# Changing an antibody Fv against cyanophage Pam3 gp18

The target is the cyanophage baseplate Pam3 plug gp18 domain-containing protein, from Enterobacteriaceae.

Target sequence: MIVIPLNSEPNQSLTITLDSVEHSLTIKEAGGSMVMTIVRDGKTIISNTRLLSGTLIVPYTYLEAGNFIFLTDDEEMPYYTKFDRQVLLYVSAAELEQYR

Starting Fv, with heavy and light chains each numbered sequentially: VH: QVQLVQSGAEVKKPGASVKVSCKGSGYNFSKYIMHWVRQAPGQRLEWIGEIIVPLGMAKYNQKFKGRVTLTVDISASTAYMELSSLRSEDTAVYYCARMDYYGYQAALLIWGQGTLVTVSS VL: DVVMTQSPLSLPVTPGEPASISCRSSQSLQDALGNTRLNWYLQKPGQSPQLLIYGASNRASGVPDRFSGSGSGTDFTLKISRVEAEDVGVYYCMQGLDIPYTFGQGTKVEIK

The predicted pose of the binder on its target:
Amino acid sequence: MIVIPLNSEPNQSLTITLDSVEHSLTIKEAGGSMVMTIVRDGKTIISNTRLLSGTLIVPYTYLEAGNFIFLTDDEEMPYYTKFDRQVLLYVSAAELEQYR
Amino acid sequence: QVQLVQSGAEVKKPGASVKVSCKGSGYNFSKYIMHWVRQAPGQRLEWIGEIIVPLGMAKYNQKFKGRVTLTVDISASTAYMELSSLRSEDTAVYYCARMDYYGYQAALLIWGQGTLVTVSS
Amino acid sequence: DVVMTQSPLSLPVTPGEPASISCRSSQSLQDALGNTRLNWYLQKPGQSPQLLIYGASNRASGVPDRFSGSGSGTDFTLKISRVEAEDVGVYYCMQGLDIPYTFGQGTKVEIK
């Protein structure tokens, strides 16, 4: 698993190579929650999707690629003012297959 | 204070099963990944597996394939490792360890006290 | 599996003298972000392992600055600038890149 670097800012974007594939991650504040857009290999995988804690962010069953998860304190939602202590993880495709 | 407290020592016969518990306190249990590591007498440390606590998703060292099950009870802040079909070579001290994050790095910072499992006929 | 090889396996030391422990991996421990997935642990007699160094070179909180780690790729070194009596125990390197995560054989440091 890889820790994805996040700033404590309400809007941010980063480009990162994961599993030898370019990803564009956009995270924005919207109405008291955070939303995420993922572009993988030039294809939008999710768009402005509300972030939750403790669940895989991309619908797992329909993708043969890696996924993302936020880890936060109990009952805490992902929020930019807390990104210094919240963790966004990438779980590779190979790792996900090992959980099966 | 952050702690991992494991269940007590166990003596088992070959072919039995053992379930070791690891209770976390002083921190948010759901924020972390729990690892399990064992050490046979006079041997090096050996990684058993890990579980992503909020997902209940575990991955294992293939050496233990089909004999180890990792689970969590979030409401009890407790992780469990169950090892079945015990053999004499499974005699070891079993540790739980919490993975901590340091920027982009990760390491096993918080360790339980260990649980001695003895398998003898 | 990534094989971790330590040397020496036994290291008798005189208090106040330096000590050096080598660790080699069978493959590079650099991840996709360029971070090195190599950690060092100390297991004192009768105790659980404790983290000394993470990411090859970073001291864990509360670890004395006489401990230092270095290396990259496949070759790593843990150094103790002046060994103290409390440093006795078995030192392990661990790779955290690929499952199964693996430890070296251990280096037993003891006072002679």

All structures and binding outcomes here are computational predictions, and none comes from an assay.

## Heavy CDR-H1 and CDR-H2, and the target's N-terminus

Design 1 changes P to Q at heavy position 54. Calculations indicate that this is about neutral toward complex formation, so the starting Fv remains the incumbent, the best design so far. In CDR-H2, the proline rests against target G54 and L71. Glutamine keeps both contacts and hydrogen-bonds to target S53 and the G54 backbone, while heavy Y101 loses contact with target L89. That loss, or the cost of taking an amide out of water, may offset the new bonds.

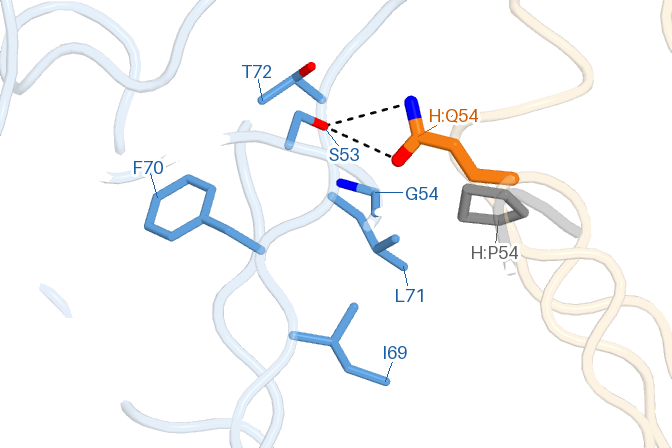
P to Q at heavy 54, with the old side chain gray, the new one orange, and target residues including S53, G54 and L71 blue. The close-ups each come from a single predicted structure, whose polar contacts are dashed; the text counts only contacts that most of the models share.

Design 2 changes K to S at heavy position 31 and R to S at light position 37. It is predicted to bind far more loosely than the incumbent. Heavy K31, in CDR-H1, forms a salt bridge with target D73 and hydrogen-bonds to the target R85 backbone; light R37 hydrogen-bonds to the target M1 backbone. The variant has no reliable bound structure, but serine is uncharged and probably too short for either role.

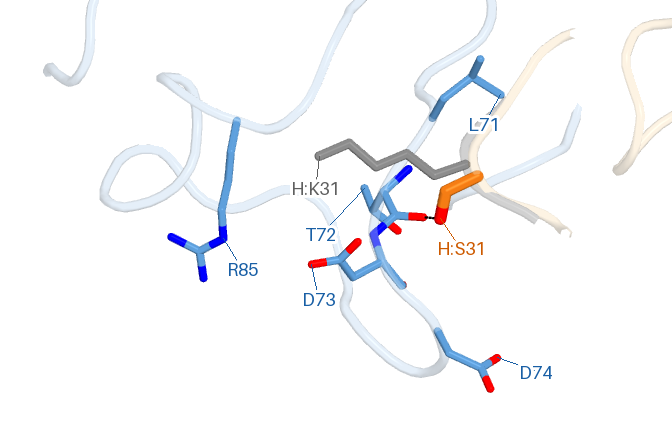
K to S at heavy 31, near target T72, D73 and R85.

Design 3 changes L to F at heavy position 55 and M to I at heavy position 57. Relative to the incumbent, the modelled interaction is much weaker. Heavy L55 nestles against target T55, L56 and I69, and heavy M57 against target Y99. Both replacements are hydrophobic, which suggests a problem of shape, though no trustworthy pose shows where it lies.

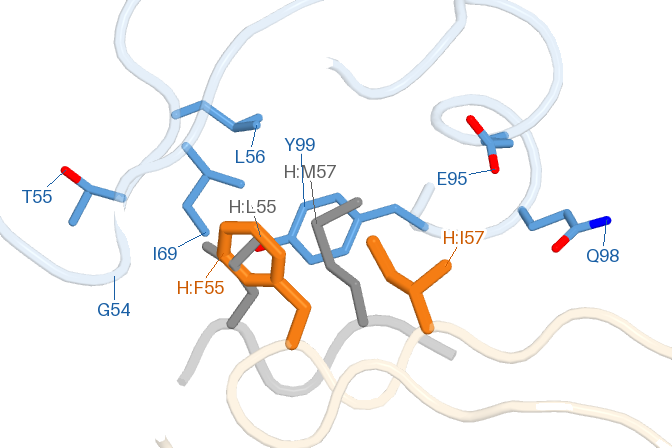
L to F at heavy 55 and M to I at heavy 57, near target T55, L56, I69 and Y99.

## The hydrophobic patch under CDR-H3

Design 4 changes Y to N at heavy position 101. Calculations indicate that this strongly disfavors complex formation. The tyrosine covers target V3, V87 and L89, and without it the Fv cannot be placed with confidence. A small polar amide is probably a poor substitute for a broad ring on this hydrophobic surface.

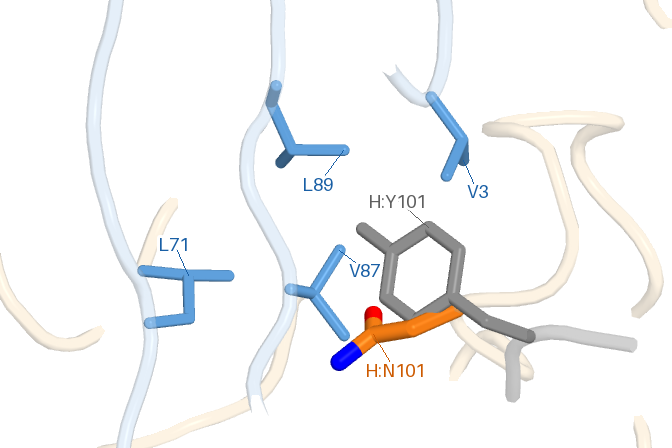
Y to N at heavy 101, laid onto the incumbent's pose beside target V3, V87 and L89.

## The target's C-terminal helix and acidic loop

Design 5 changes M to D at heavy position 57. Predicted binding is far looser. Aspartate still touches target Y99, as methionine does, so the contact alone does not explain the drop. A likely cost is partly burying a negative charge against an aromatic ring.

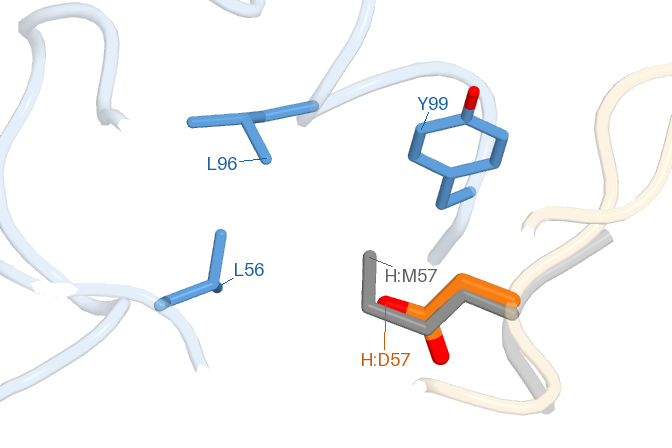
M to D at heavy 57, near target L56, L96 and Y99.

Design 6 changes E to I at heavy position 50 and I to N at light position 99. The computed interaction is much weaker than the incumbent's. Heavy E50 only grazes target M1 and Y99, while light I99, in CDR-L3, leans on target Q98. Both changes alter polarity beside the helix, but with no dependable pose the cause stays open.

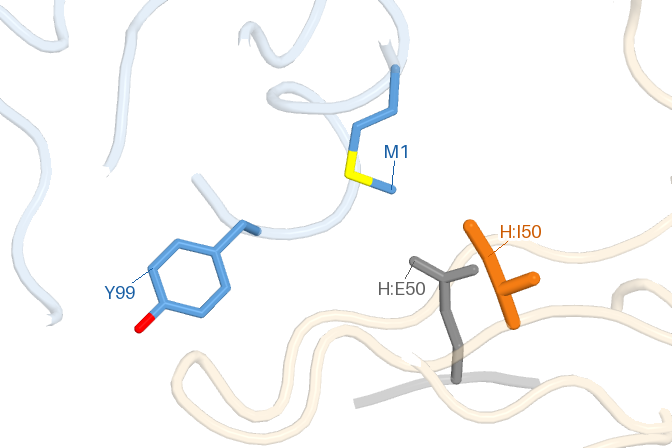
E to I at heavy 50, near target M1 and Y99.

Design 7 changes A to V at heavy position 58, Y to N at heavy 101 and Y to A at heavy 104. In the calculations, these strongly disfavor the complex and leave its geometry uncertain. Heavy A58 merely brushes target Y99, whereas heavy Y104 lies against target P5. The change at heavy 101 is damaging alone in design 4, so we learn little about the other two.

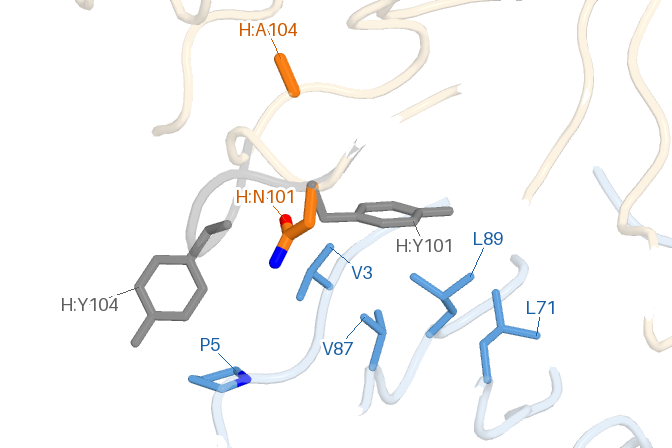
Y to N at heavy 101 and Y to A at heavy 104, laid onto the incumbent's pose near target V3, P5, V87 and L89.

Design 8 changes N to D at heavy position 28 and A to L at heavy position 58. It is expected to bind far more loosely. Heavy N28 sits against target D73 and D74 and hydrogen-bonds to the latter, so an aspartate there may be repelled. Leucine could also crowd target Y99, and no reliable structure separates these explanations.

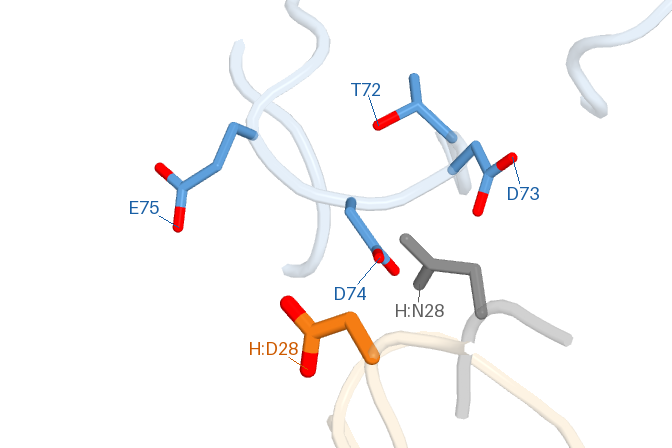
N to D at heavy 28, near target D73, D74 and E75.

Design 9 changes K to E at heavy position 59, Y to G at heavy 101 and R to H at light 37. The predicted interaction is much weaker, with no convincing bound arrangement. Heavy K59 forms a salt bridge with target E95, which glutamate would be likely to repel. Glycine removes the ring from the hydrophobic patch, and histidine may not reach the target M1 backbone. Any of these could contribute.

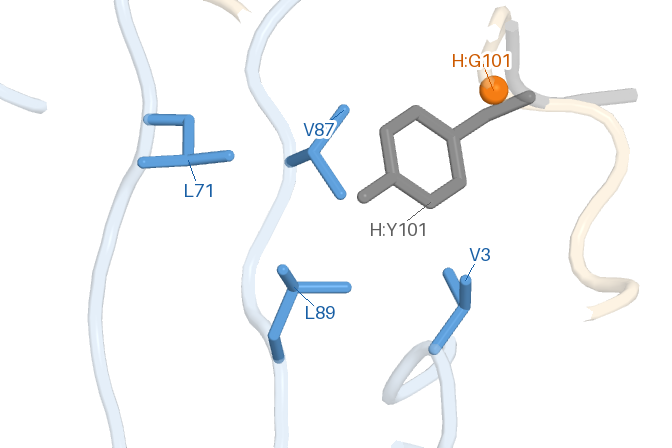
Y to G at heavy 101, laid onto the incumbent's pose beside target V3, V87 and L89.

## Packing across the heavy loops

Design 10 changes P to A at heavy position 54 and A to I at heavy position 106. Calculations indicate that the pair favors complex formation, and this design becomes the incumbent. Alanine touches target G54 and L71 more lightly than proline does, while heavy 106, previously without a steady contact, now reaches target V3. Heavy Y101 gives up its own contact with that valine, and heavy N28 gains a hydrogen bond to target D73. The isoleucine's hydrophobic packing may help, but neither change is tested alone.

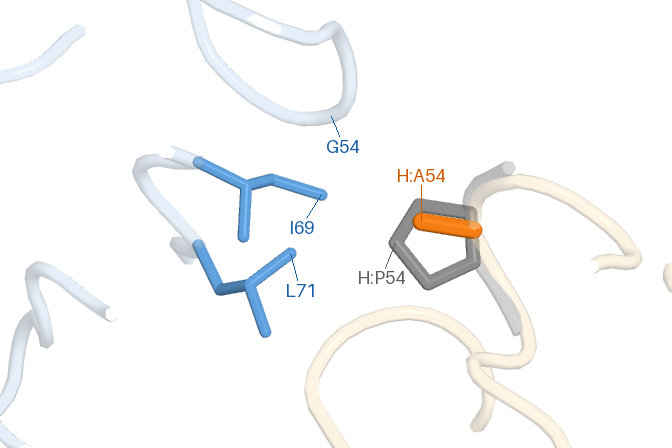
P to A at heavy 54, near target G54, I69 and L71.

Design 11 changes L to F at heavy position 55, Y to H at heavy 101 and A to M at light 32. Modelled binding is far looser than the new incumbent's, and the pose is unreliable. Phenylalanine may fit poorly against target T55, L56 and I69, and histidine offers target V87 and L89 a smaller, more polar ring. Light A32 only skims target I2 and T17, and methionine's effect there is unknown.

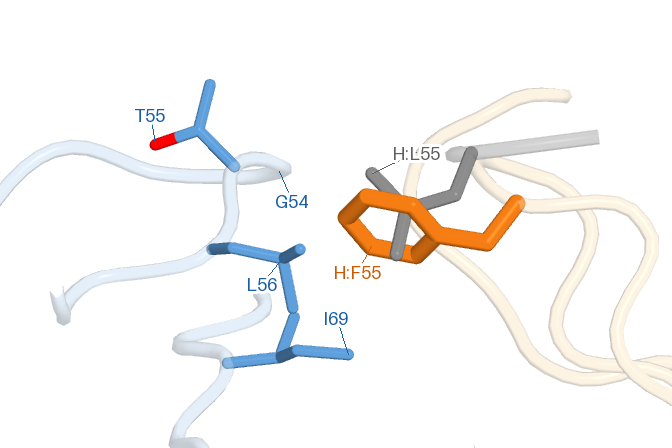
L to F at heavy 55, near target T55, L56 and I69.

Design 12 changes N to S at heavy position 28. This makes the predicted interaction stronger, and the serine is carried forward. It loses asparagine's hydrogen bond to target D73, keeps the one to the target D74 backbone, and sits against both residues. A small, neutral polar side chain may fit this acidic loop more comfortably, even at the price of a hydrogen bond.

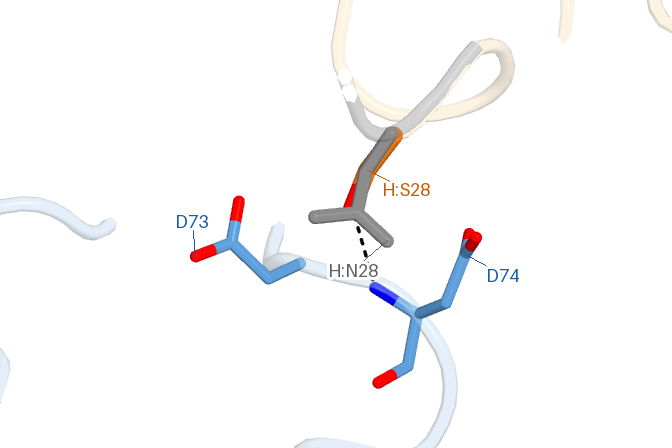
N to S at heavy 28, near target D73 and D74.

## The light loops and the rim of the interface

Design 13 changes A to V at light position 32 and I to L at light position 99. The pair computes as roughly neutral toward complex formation, so the incumbent stays. Valine, in CDR-L1, meets target I2 more fully than alanine does, while leucine largely withdraws from target Q98. The effects may cancel, or both may be small.

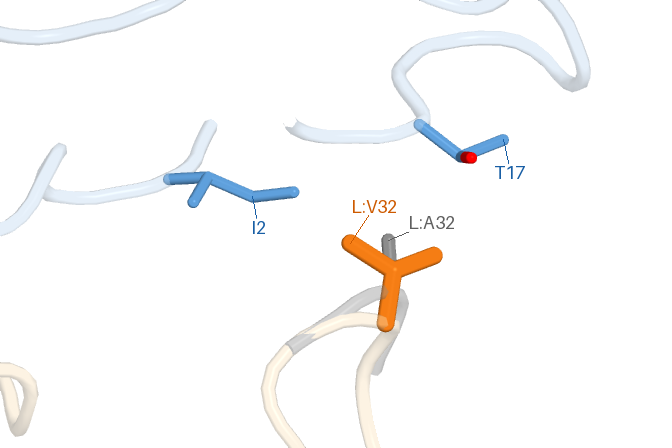
A to V at light 32, near target I2 and T17.

Design 14 changes A to S at light position 32. It is predicted to bind much like the incumbent and is not kept. Serine retains only a glancing contact with target I2, suggesting that this position accepts small side chains of either polarity. New contacts from heavy A58 and Y60 to target R100 bring no evident benefit.

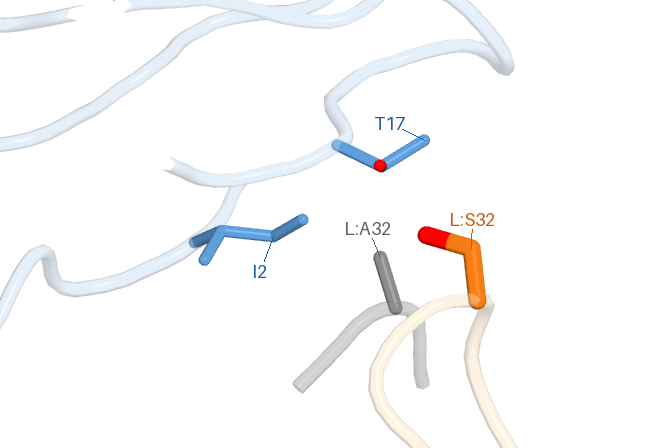
A to S at light 32, near target I2 and T17.

Design 15 changes G to R at heavy position 56 and T to S at light position 36. The modelled interaction is neither clearly stronger nor weaker, and the incumbent stands. Neither position holds a steady target contact before or after, which may explain why even a bulky arginine is tolerated.

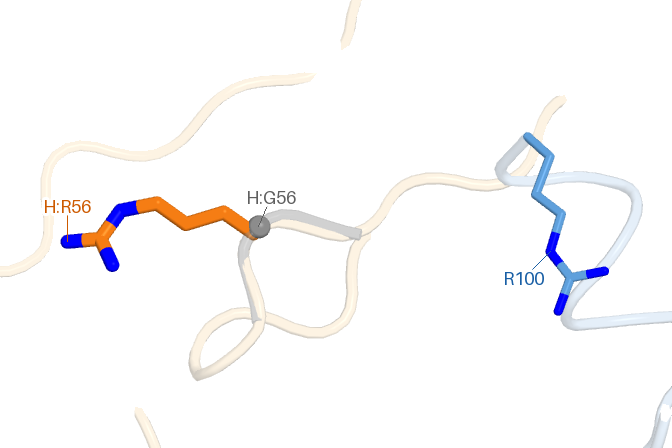
G to R at heavy 56, shown with target R100.

Design 16 changes A to V at light position 32, T to S at light 36 and I to L at light 99. Calculations indicate little effect on complex formation, and none of the changes is kept. As in design 13, valine gains contact with target I2 while leucine eases away from target Q98. Light 36 remains off the target.

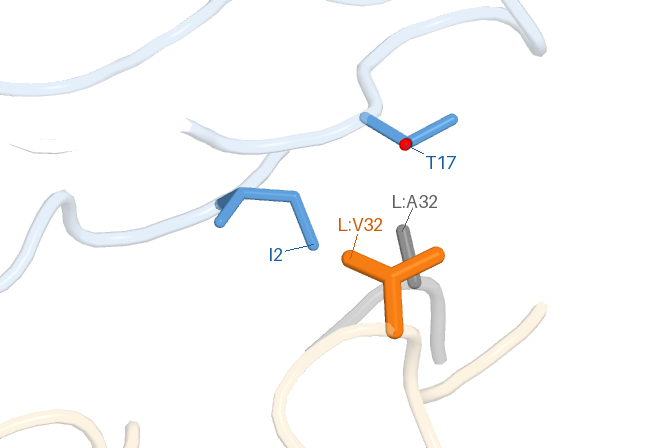
A to V at light 32, beside target I2 and T17.

Design 17 changes G to N at heavy position 103, G to N at light 96 and P to T at light 100. It is predicted to bind more tightly and becomes the incumbent. Heavy G103 only brushes target V3, and none of the new side chains contacts the target steadily. Elsewhere, heavy Y104 gains target V3, light I99 gains target A94, and heavy I52 loses target M1. Direct contacts at the changed positions do not explain the gain, which may come from reshaping CDR-H3 and CDR-L3.

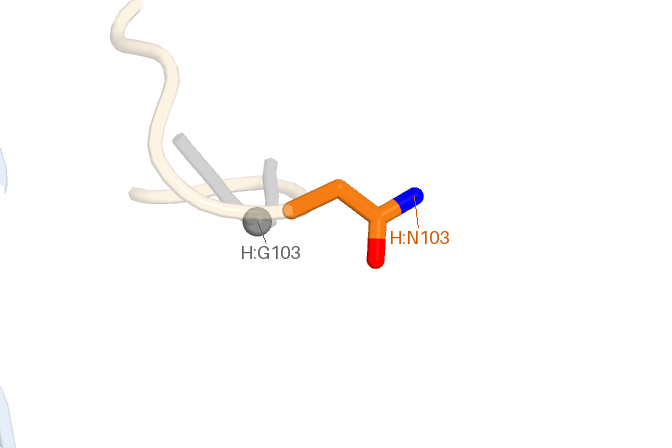
G to N at heavy 103, with no target residue close enough to draw.

## The whole interface

Design 17 is the best overall, with predicted binding far better than the starting Fv's. It carries heavy S28, A54, N103 and I106, and light N96 and T100.

Its sequence: VH: QVQLVQSGAEVKKPGASVKVSCKGSGYSFSKYIMHWVRQAPGQRLEWIGEIIVALGMAKYNQKFKGRVTLTVDISASTAYMELSSLRSEDTAVYYCARMDYYNYQIALLIWGQGTLVTVSS VL: DVVMTQSPLSLPVTPGEPASISCRSSQSLQDALGNTRLNWYLQKPGQSPQLLIYGASNRASGVPDRFSGSGSGTDFTLKISRVEAEDVGVYYCMQNLDITYTFGQGTKVEIK

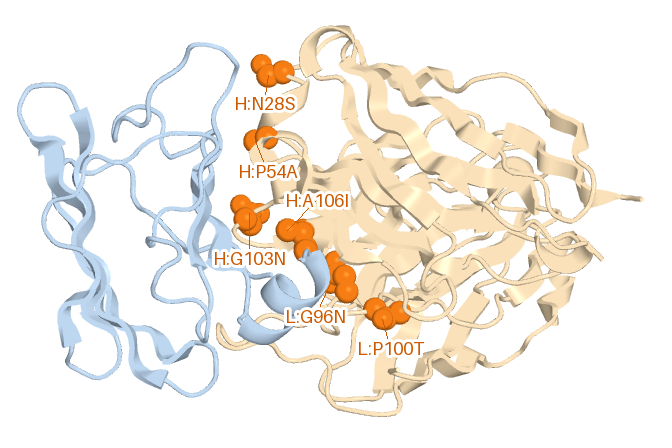
The final complex, with the target pale blue, the binder pale orange, and side chains that differ from the start as orange spheres.

The predictions favor a hydrophobic center, with tyrosine at heavy 101 over target V87 and L89, and methionine at heavy 57 against target Y99. Single changes support both positions and argue against a small polar residue at the first or an acid at the second. Leucine at heavy 55 looks preferable to phenylalanine, although that swap never appears alone. Heavy Y104 and light L33 and I99 extend the packing in the best model.

Around this center, the predictions favor a small, neutral serine at heavy 28. They also favor keeping long basic side chains: heavy K31 facing target D73, heavy K59 facing target E95, and light R37 reaching the target M1 backbone. That evidence comes from combined changes, as does the warning against placing acids opposite the target's acids. Light 32, light 36 and heavy 56 offer some freedom but no predicted gain, whereas changes that may adjust the shape of CDR-H3 and CDR-L3 are worth exploring even where they do not touch the target.